Antibody Fv design against a PqqD family protein

The target is a PqqD family protein from Priestia megaterium. Its binding site spans several strands and the neighboring loops and helices, mixing hydrophobic side chains with charged ones. Every structure and binding effect described here, however plausible, is computed rather than measured.

Target sequence: MNFQTSQNVVFTETDGEAVVLDIESGIYFGLDEVGVDIWKLIEQHGSSDKVKKNMLKMYDVQEEVLEVQLHTFLESLLEKGLITSV

Starting Fv: VH: QVQLQQSGPGLVKPSQTLSLTCAISGDSITTFGVKWNWIRQSPSRGLEWLGRIRYSGSWKNDYALSVKSRITINPDTSKNQFSLQLNSVTPEDTAVYYCARSDAPFLNAFDIWGQGTLVTVSS VL: DIQMTQSPSSLSASVGDRVTITCRASQTIEIYLAWYQQKPGKAPKLLIYAASSLQSGVPSRFSGSGSGTDFTLTISSLQPEDFATYYCQQSYSGTTFGQGTKVEIK

In silico complex, binder last:
């Protein structure tokens, strides 16, 4: 699937974590270190398959576990309107 | 459902080491990105964050500058617990000590707290 | 460290009153602000996180507002169980708490 980050979102990184804030709605999502990596890969690639491939290079994790976690993470961002499908 | 149960002695002599343990139920100490914190409260200093640990593929610690030279927080994954050791205590370390959970989705607010342990530092 | 200053340090109020407590940060903390309630002999209880998000199980009479440096906790209609001490906390850089605001019965 292909995604892009919302135009209304500000990403602010502090201490290796971040908040993503929609400046019009006030909706936010807090990101740990793994979430920061995923967000940056969405911005760079826009494809969930490419995000997964890059994450597998970065983390010692089983592909099946990552796929579930990535799917859950992306669904949360979609539900909040912080990313959109294209 | 998630509960934090503290244990450890309530009386410590000056210059000794304060040691406390926090047992976790309903969650795992190795849940990715979740932070396990120690906080203390005294009349003179109010609420004071001391430090935390977290697991994100490896163990990482963060300590408050005010205690960084004296503090150690360790996990015990087999018991699902984490500890506080504070070396070289003085009467100024007398406080109620709390363990607490935080994570990034709550922007590291403390959503679960232990019951508190009064530790008195006195001869 | 980021200093967190609450005001007032104490207040007296009656059941049904609207109560407002403020918290000021020494530098911007964006929305990294939480509010806690503490009763004597008990651990603090999270009320509000991310400046304005209501914690599960907390009554809707509690609300938080603000961003940057100035934050407000409001209790729209004070109840008998709300007499307690309230703390703000920042998590933007390290972690620091305000000194507390004691809410007493008038």
């Amino acid at each position: 699937m292909n995604f892009q980050t919302s135009q209304n979102v500000v990403f602010t990184e502090t201490d290796g974590e971040a908040v993503v804030l929609d400046i019009e709605s006030g909706i936010y999502f807090g990101l740990d270190e793994v979430g920061v990596d995923i967000w940056k890969l969405i911005e760079q690639h826009g494809s969930s398959d490419k995000v997964k491939k890059n994450m597998l290079k970065m983390y010692d994790v089983q592909e099946e576990v990552l796929e579930v976690q990535l799917h859950t993470f992306l669904e949360s961002l979609l539900e909040k309107g912080l990313i959109t499908s294209v | 459902q998630v509960q934090l149960q503290q244990s450890g002695p309530g009386l410590v002599k000056p210059s000794q080491t304060l040691s406390l343990t926090c047992a976790i139920s309903g969650d795992s100490i190795t849940t990715f990105g979740v932070k396990w914190n120690w906080i203390r409260q005294s009349p003179s200093r109010g609420l004071e964050w001391l430090g935390r640990i977290r697991y994100s593929g490896s163990w990482k610690n963060d300590y408050a500058l005010s205690v960084k030279s004296r503090i150690t927080i360790n996990p015990d994954t087999s018991k699902n617990q984490f500890s506080l050791q504070l070396n070289s205590v003085t009467p100024e370390d007398t406080a109620v000590y709390y363990c607490a959970r935080s994570d990034a989705p709550f922007l590291n607010a403390f959503d679960i707290w232990g019951q508190g342990t009064l530790v008195t530092v006195s001869s | 460290d980021i200093q967190m200053t609450q005001s007032p340090s104490s207040l007296s109020a009656s059941v049904g009153d609207r109560v407002t407590i403020t918290c000021r940060a020494s530098q911007t903390i964006e929305i990294y602000l939480a509010w806690y309630q503490q009763k004597p002999g008990k651990a603090p209880k999270l009320l509000i996180y991310a400046a304005s998000s209501l914690q599960s199980g907390v009554p809707s009479r509690f609300s938080g507002s603000g961003s940057g440096t100035d934050f407000t906790l409001t209790i729209s209609s004070l109840q008998p169980e709300d007499f307690a001490t309230y703390y703000c906390q920042q998590s933007y850089s390290g972690t620091t708490f305000g000194q507390g605001t004691k809410v007493e019965i008038k």

Numbering is sequential along each chain, and binder residues are marked VH or VL. At the start, VH K35 forms a salt bridge and VH N108 a hydrogen bond with target E17, while VH R54 and K60 pair with target E33. VH F32 rests on target V34, and VH L107 on target V19 and Y28. VL I31, Y49 and A50 also gather around that tyrosine. Each design is built from, and compared with, the best so far, called the incumbent.

The first design combines VH K35P and VH L107F, and the predicted effect is strongly negative. No reliable pose emerges, so only the old contacts can guide us. Proline in CDR-H1 cannot keep the salt bridge to target E17, and phenylalanine in CDR-H3 may crowd target V19 and Y28. Either could be responsible.

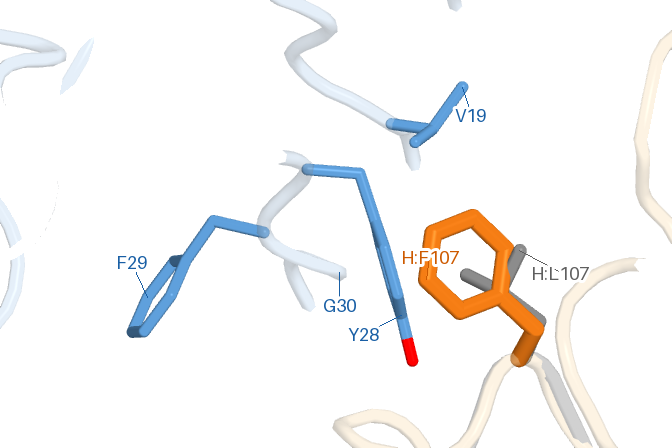
VH L107F is laid onto the earlier pose near target V19, Y28, F29 and G30, with the old side chain gray, the new one orange and the target blue. Only one of the repeated predictions is pictured each time, with dashes for its possible hydrogen bonds; the text follows the consensus of the predictions, so the two can differ.

VH G57F with VH A104S is computed to be favorable. The glycine in CDR-H2 has no steady contact, whereas phenylalanine lies against target V34, M55, Y59, V61, L66 and Q69. Covering this largely hydrophobic patch plausibly helps, though the serine in CDR-H3 may contribute by adding target L31 to the existing contact with D32. Although VH P105 and L107 lose their contacts with target Y28, both substitutions are carried forward.

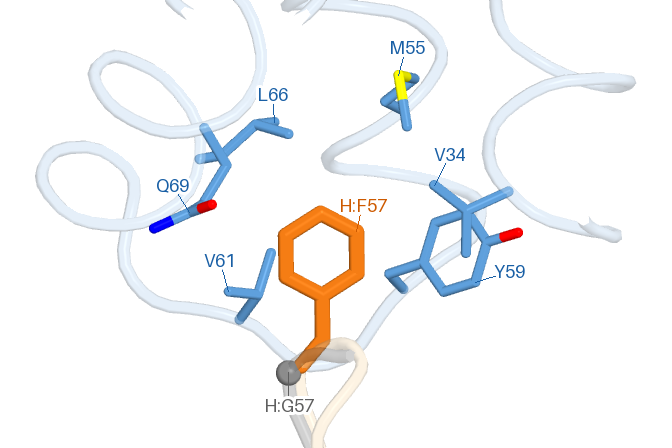
VH G57F is shown among target V34, M55, Y59, V61, L66 and Q69, with the old binder laid onto the new pose.

With VH N108T and VL S93T, the modelled interface deteriorates sharply, and the Fv cannot be placed with confidence. The asparagine in CDR-H3 hydrogen-bonds to target E17, which the shorter, branched threonine may fail to reach. The serine in CDR-L3 only grazes target D15, but its replacement cannot be cleared of blame.

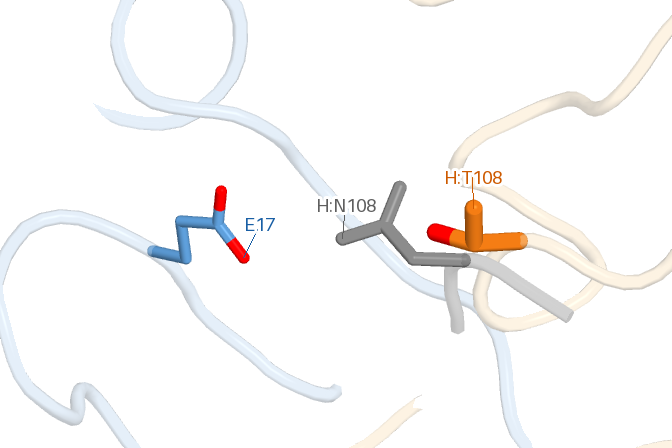
VH N108T is shown beside target E17.

The combination of VH F32I, VH Y55R and VL I31S is predicted to be highly deleterious. In the incumbent, VH F32 touches target V34 and Q69, VH Y55 brushes target V65, and VL I31 rests on target Y28. Lost packing or a new charge near hydrophobic surface might explain the result, but there is no dependable structure to inspect.

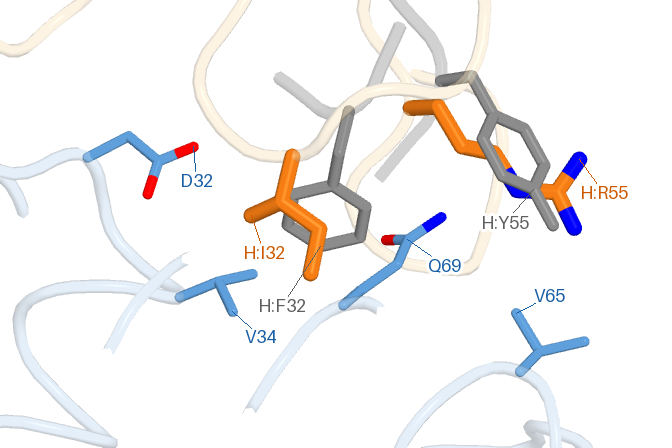
VH F32I and VH Y55R appear with target D32, V34, V65 and Q69.

Next come VH R54E, VH F57I and VL I31F, together computed to be very unfavorable. The binding geometry is uncertain, and each substitution is suspect. Glutamate brings negative charge near target E33, isoleucine removes the aromatic ring from the hydrophobic patch, and phenylalanine adds bulk against target Y28.

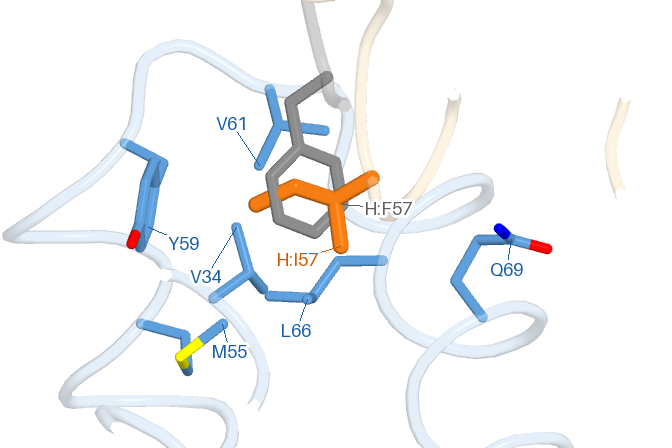
VH F57I is drawn with target V34, M55, Y59, V61, L66 and Q69.

For VH R54K with VH S104N, the predicted effect is strongly negative, again without a trustworthy pose. Lysine preserves the charge of an arginine that by now scarcely reaches target E33. Asparagine is larger than serine and may fit poorly against target L31 and D32, although the two effects cannot be separated.

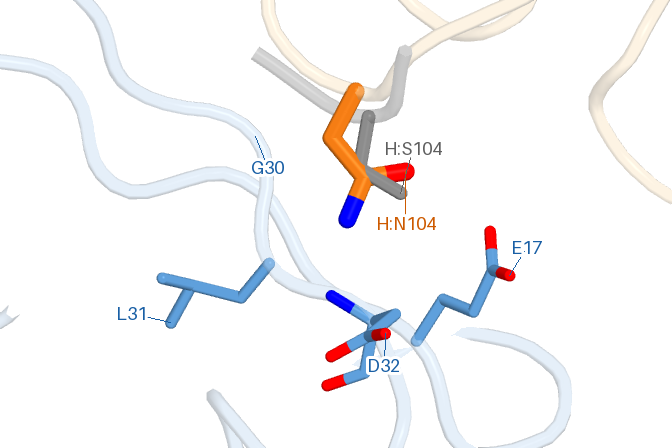
VH S104N is shown near target E17, G30, L31 and D32.

Pairing VH F32M with VH S104E is predicted to be severely deleterious. No convincing complex results. Methionine replaces the ring that meets target V34 and Q69, while glutamate puts a longer, acidic side chain beside target D32. Crowding and charge repulsion there are reasonable guesses.

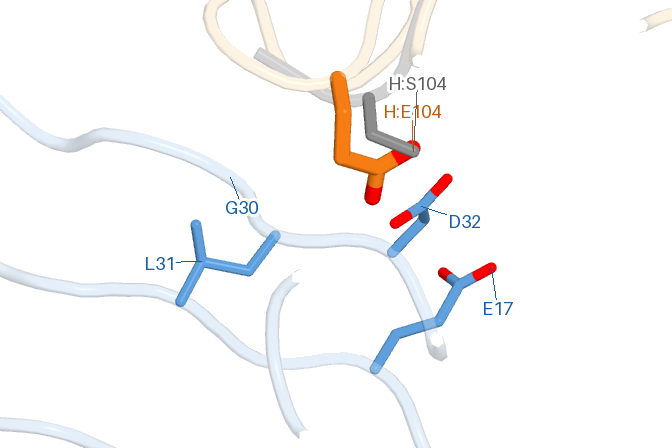
VH S104E appears alongside target E17, G30, L31 and D32.

With VH F57L and VL Y92Q, the modelled interface deteriorates. Leucine keeps target V34, Y59, L66 and Q69 and adds a backbone hydrogen bond to Q69, but no longer reaches M55 or V61. In CDR-L3, glutamine gives up the tyrosine's packing against target T14. New contacts elsewhere, including a hydrogen bond from VH S56 to target D32, apparently do not compensate.

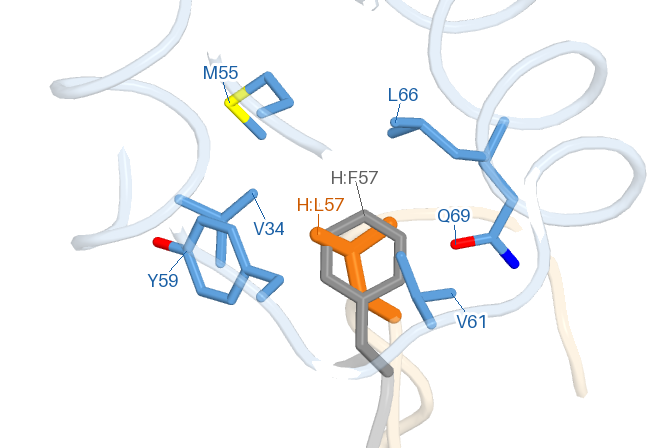
VH F57L is shown among target V34, M55, Y59, V61, L66 and Q69.

A design carrying VH F32L, VH S104H and VL S93H is computed to be unfavorable. VH H104 retains target L31 and D32 and gains a backbone hydrogen bond with G30. However, VH L32 loses target V34, VH F57 loses target Q69, VL Y92 loses target T14, and VL H93 finds no steady partner. The lost packing may outweigh the added hydrogen bonding.

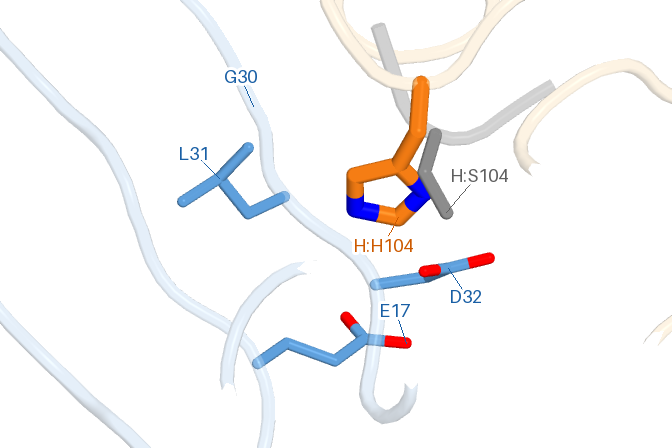
VH S104H is drawn beside target E17, G30, L31 and D32.

Together, VH F32M, VH S104A and VL S93G are predicted to be roughly neutral, so the incumbent stays. Alanine meets target L31 and D32 as serine does, methionine keeps target Q69 but not V34, and glycine forfeits only a glancing contact with target D15. Since VH F32M is tolerated here, VH S104E becomes the likelier culprit in their earlier pairing.

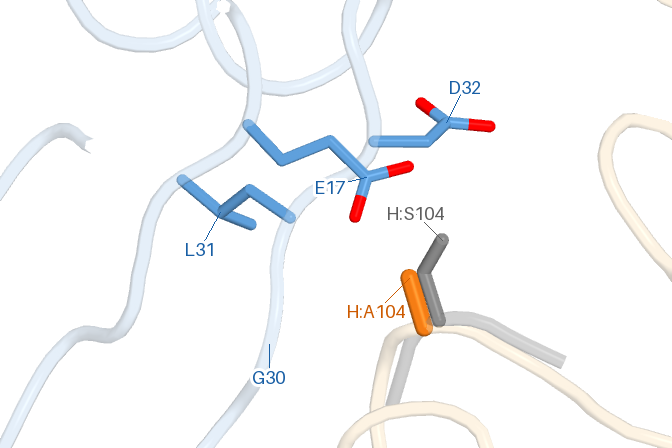
VH S104A is shown with target E17, G30, L31 and D32.

The predicted effect of VH F57G with VL I29V is strongly negative, and the pose becomes uncertain. VL I29 has no steady target contact, whereas glycine strips the VH ring from the hydrophobic patch. That loss is the probable cause, though the starting Fv does adopt a pose with glycine here, and the valine could disturb CDR-L1.

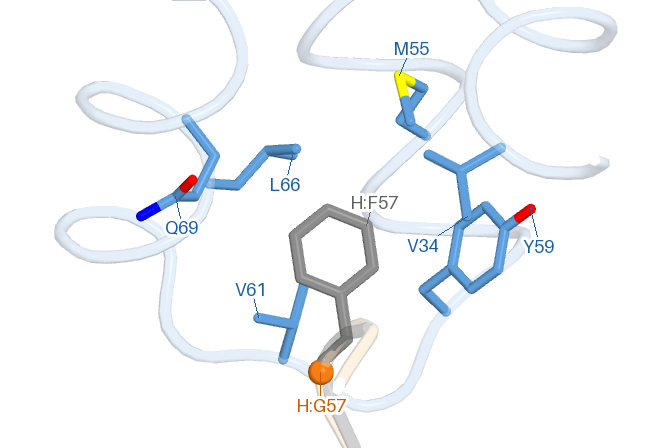
VH F57G is laid onto the earlier pose among target V34, M55, Y59, V61, L66 and Q69.

With VH F32I, VH R54H and VH P105E, the modelled interface improves greatly. The proline in CDR-H3 simply rests on target F29. Glutamate instead forms a salt bridge with target K80 and a backbone-to-backbone hydrogen bond with target G30, perhaps because it has the amide hydrogen that proline lacks. Histidine turns a marginal contact with target E33 into a hydrogen bond, and VH S56 also bonds to that residue. Isoleucine preserves the packing on target V34 and Q69, so it is acceptable in this setting despite its earlier showing. No single substitution can claim the gain, and all three enter the incumbent.

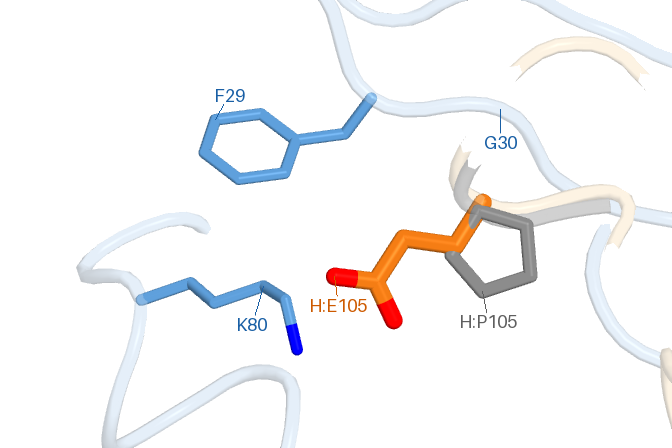
VH P105E is shown with target F29, G30 and K80.

VL I31R plus VL S53N is predicted to be beneficial. Arginine in CDR-L1 lies against target Y28, as isoleucine does. In CDR-L2, where serine has no steady contact, asparagine packs against target I27 and Y28 and hydrogen-bonds to the Y28 backbone. This fuller engagement of the strand may offset the loss of the VH K35 salt bridge to target E17 and the VH H54 bond to target E33. Both substitutions are kept.

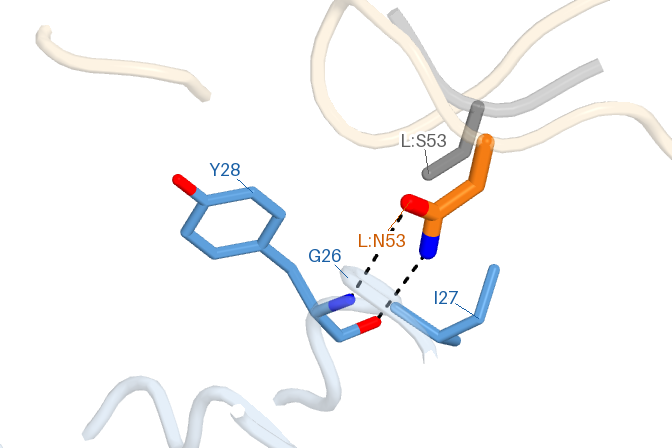
VL S53N appears beside target G26, I27 and Y28.

VH F106Q, VH F110L and VL E30N leave the modelled interface about unchanged. Neither CDR-H3 position steadily contacts the target before or after, and VL position 30 only skims target T14 with either side chain. These positions seem peripheral, and the incumbent is retained.

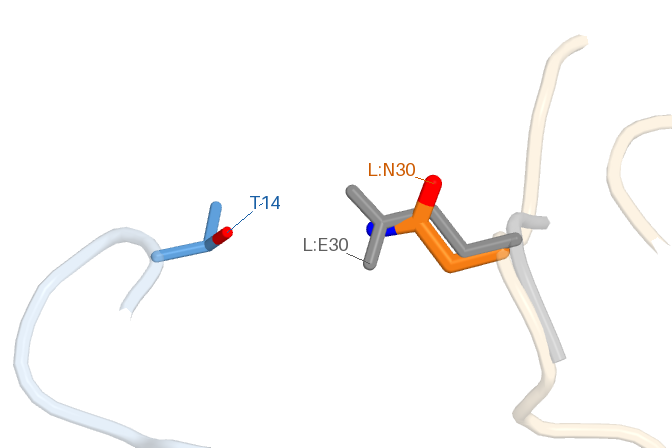
VL E30N is drawn near target T14.

VH S104G with VL R31F is computed to be very unfavorable. Serine's packing on target D32 gives way to faint contacts between glycine and target G30 and L31, and phenylalanine hardly reaches target Y28, against which arginine packs. Glycine may loosen CDR-H3, and an aromatic ring seems not to guarantee stacking on a tyrosine. Neither substitution is kept.

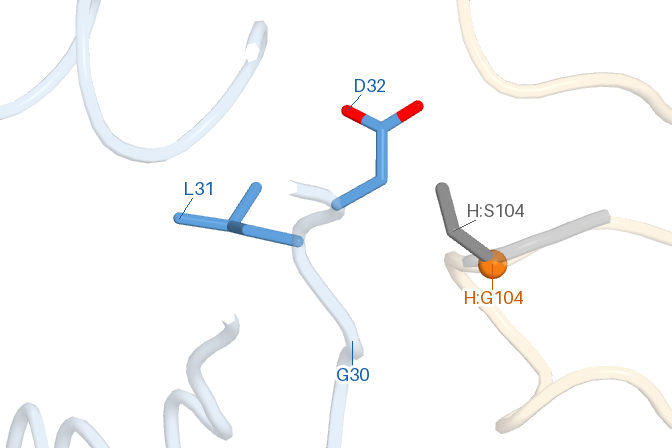
VH S104G is shown with target G30, L31 and D32.

The best design overall therefore carries VH F32I, R54H, G57F, A104S and P105E, with VL I31R and S53N. Its interface is modelled with confidence, and its predicted improvement over the start is large.

Final Fv: VH: QVQLQQSGPGLVKPSQTLSLTCAISGDSITTIGVKWNWIRQSPSRGLEWLGRIHYSFSWKNDYALSVKSRITINPDTSKNQFSLQLNSVTPEDTAVYYCARSDSEFLNAFDIWGQGTLVTVSS VL: DIQMTQSPSSLSASVGDRVTITCRASQTIERYLAWYQQKPGKAPKLLIYAASNLQSGVPSRFSGSGSGTDFTLTISSLQPEDFATYYCQQSYSGTTFGQGTKVEIK

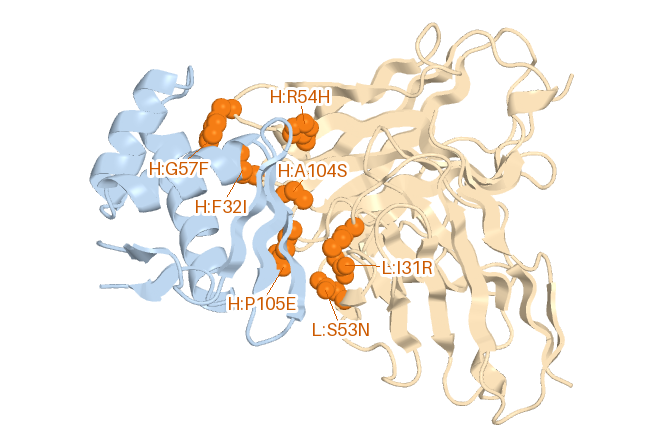
The whole final complex shows the target in pale blue and the binder in pale orange, with side chains that differ from the start as orange spheres.

Against this target, the predictions favor hydrophobic coverage combined with hydrogen bonds to the strand backbone, although each preference is inferred from substitutions made in groups. Phenylalanine at VH 57 covers the patch around target V34, M55, Y59, V61 and L66, supported by a hydrophobic residue such as isoleucine at VH 32. Glutamate at VH 105 engages target G30 and K80, and histidine at VH 54 accompanies it in the best designs. VH 104 suits a small side chain, serine or alanine, beside target D32. Asparagine at VL 53 and arginine at VL 31 hold target Y28, while VH L107 and VL Y32 cover target V19.

The predictions disfavor designs that shrink VH 57, put glycine or a larger residue than serine at VH 104, or place phenylalanine at VL 31. They also argue for caution with acidic side chains facing target D32 and E33, and with proline at VH 35 or threonine at VH 108, near target E17.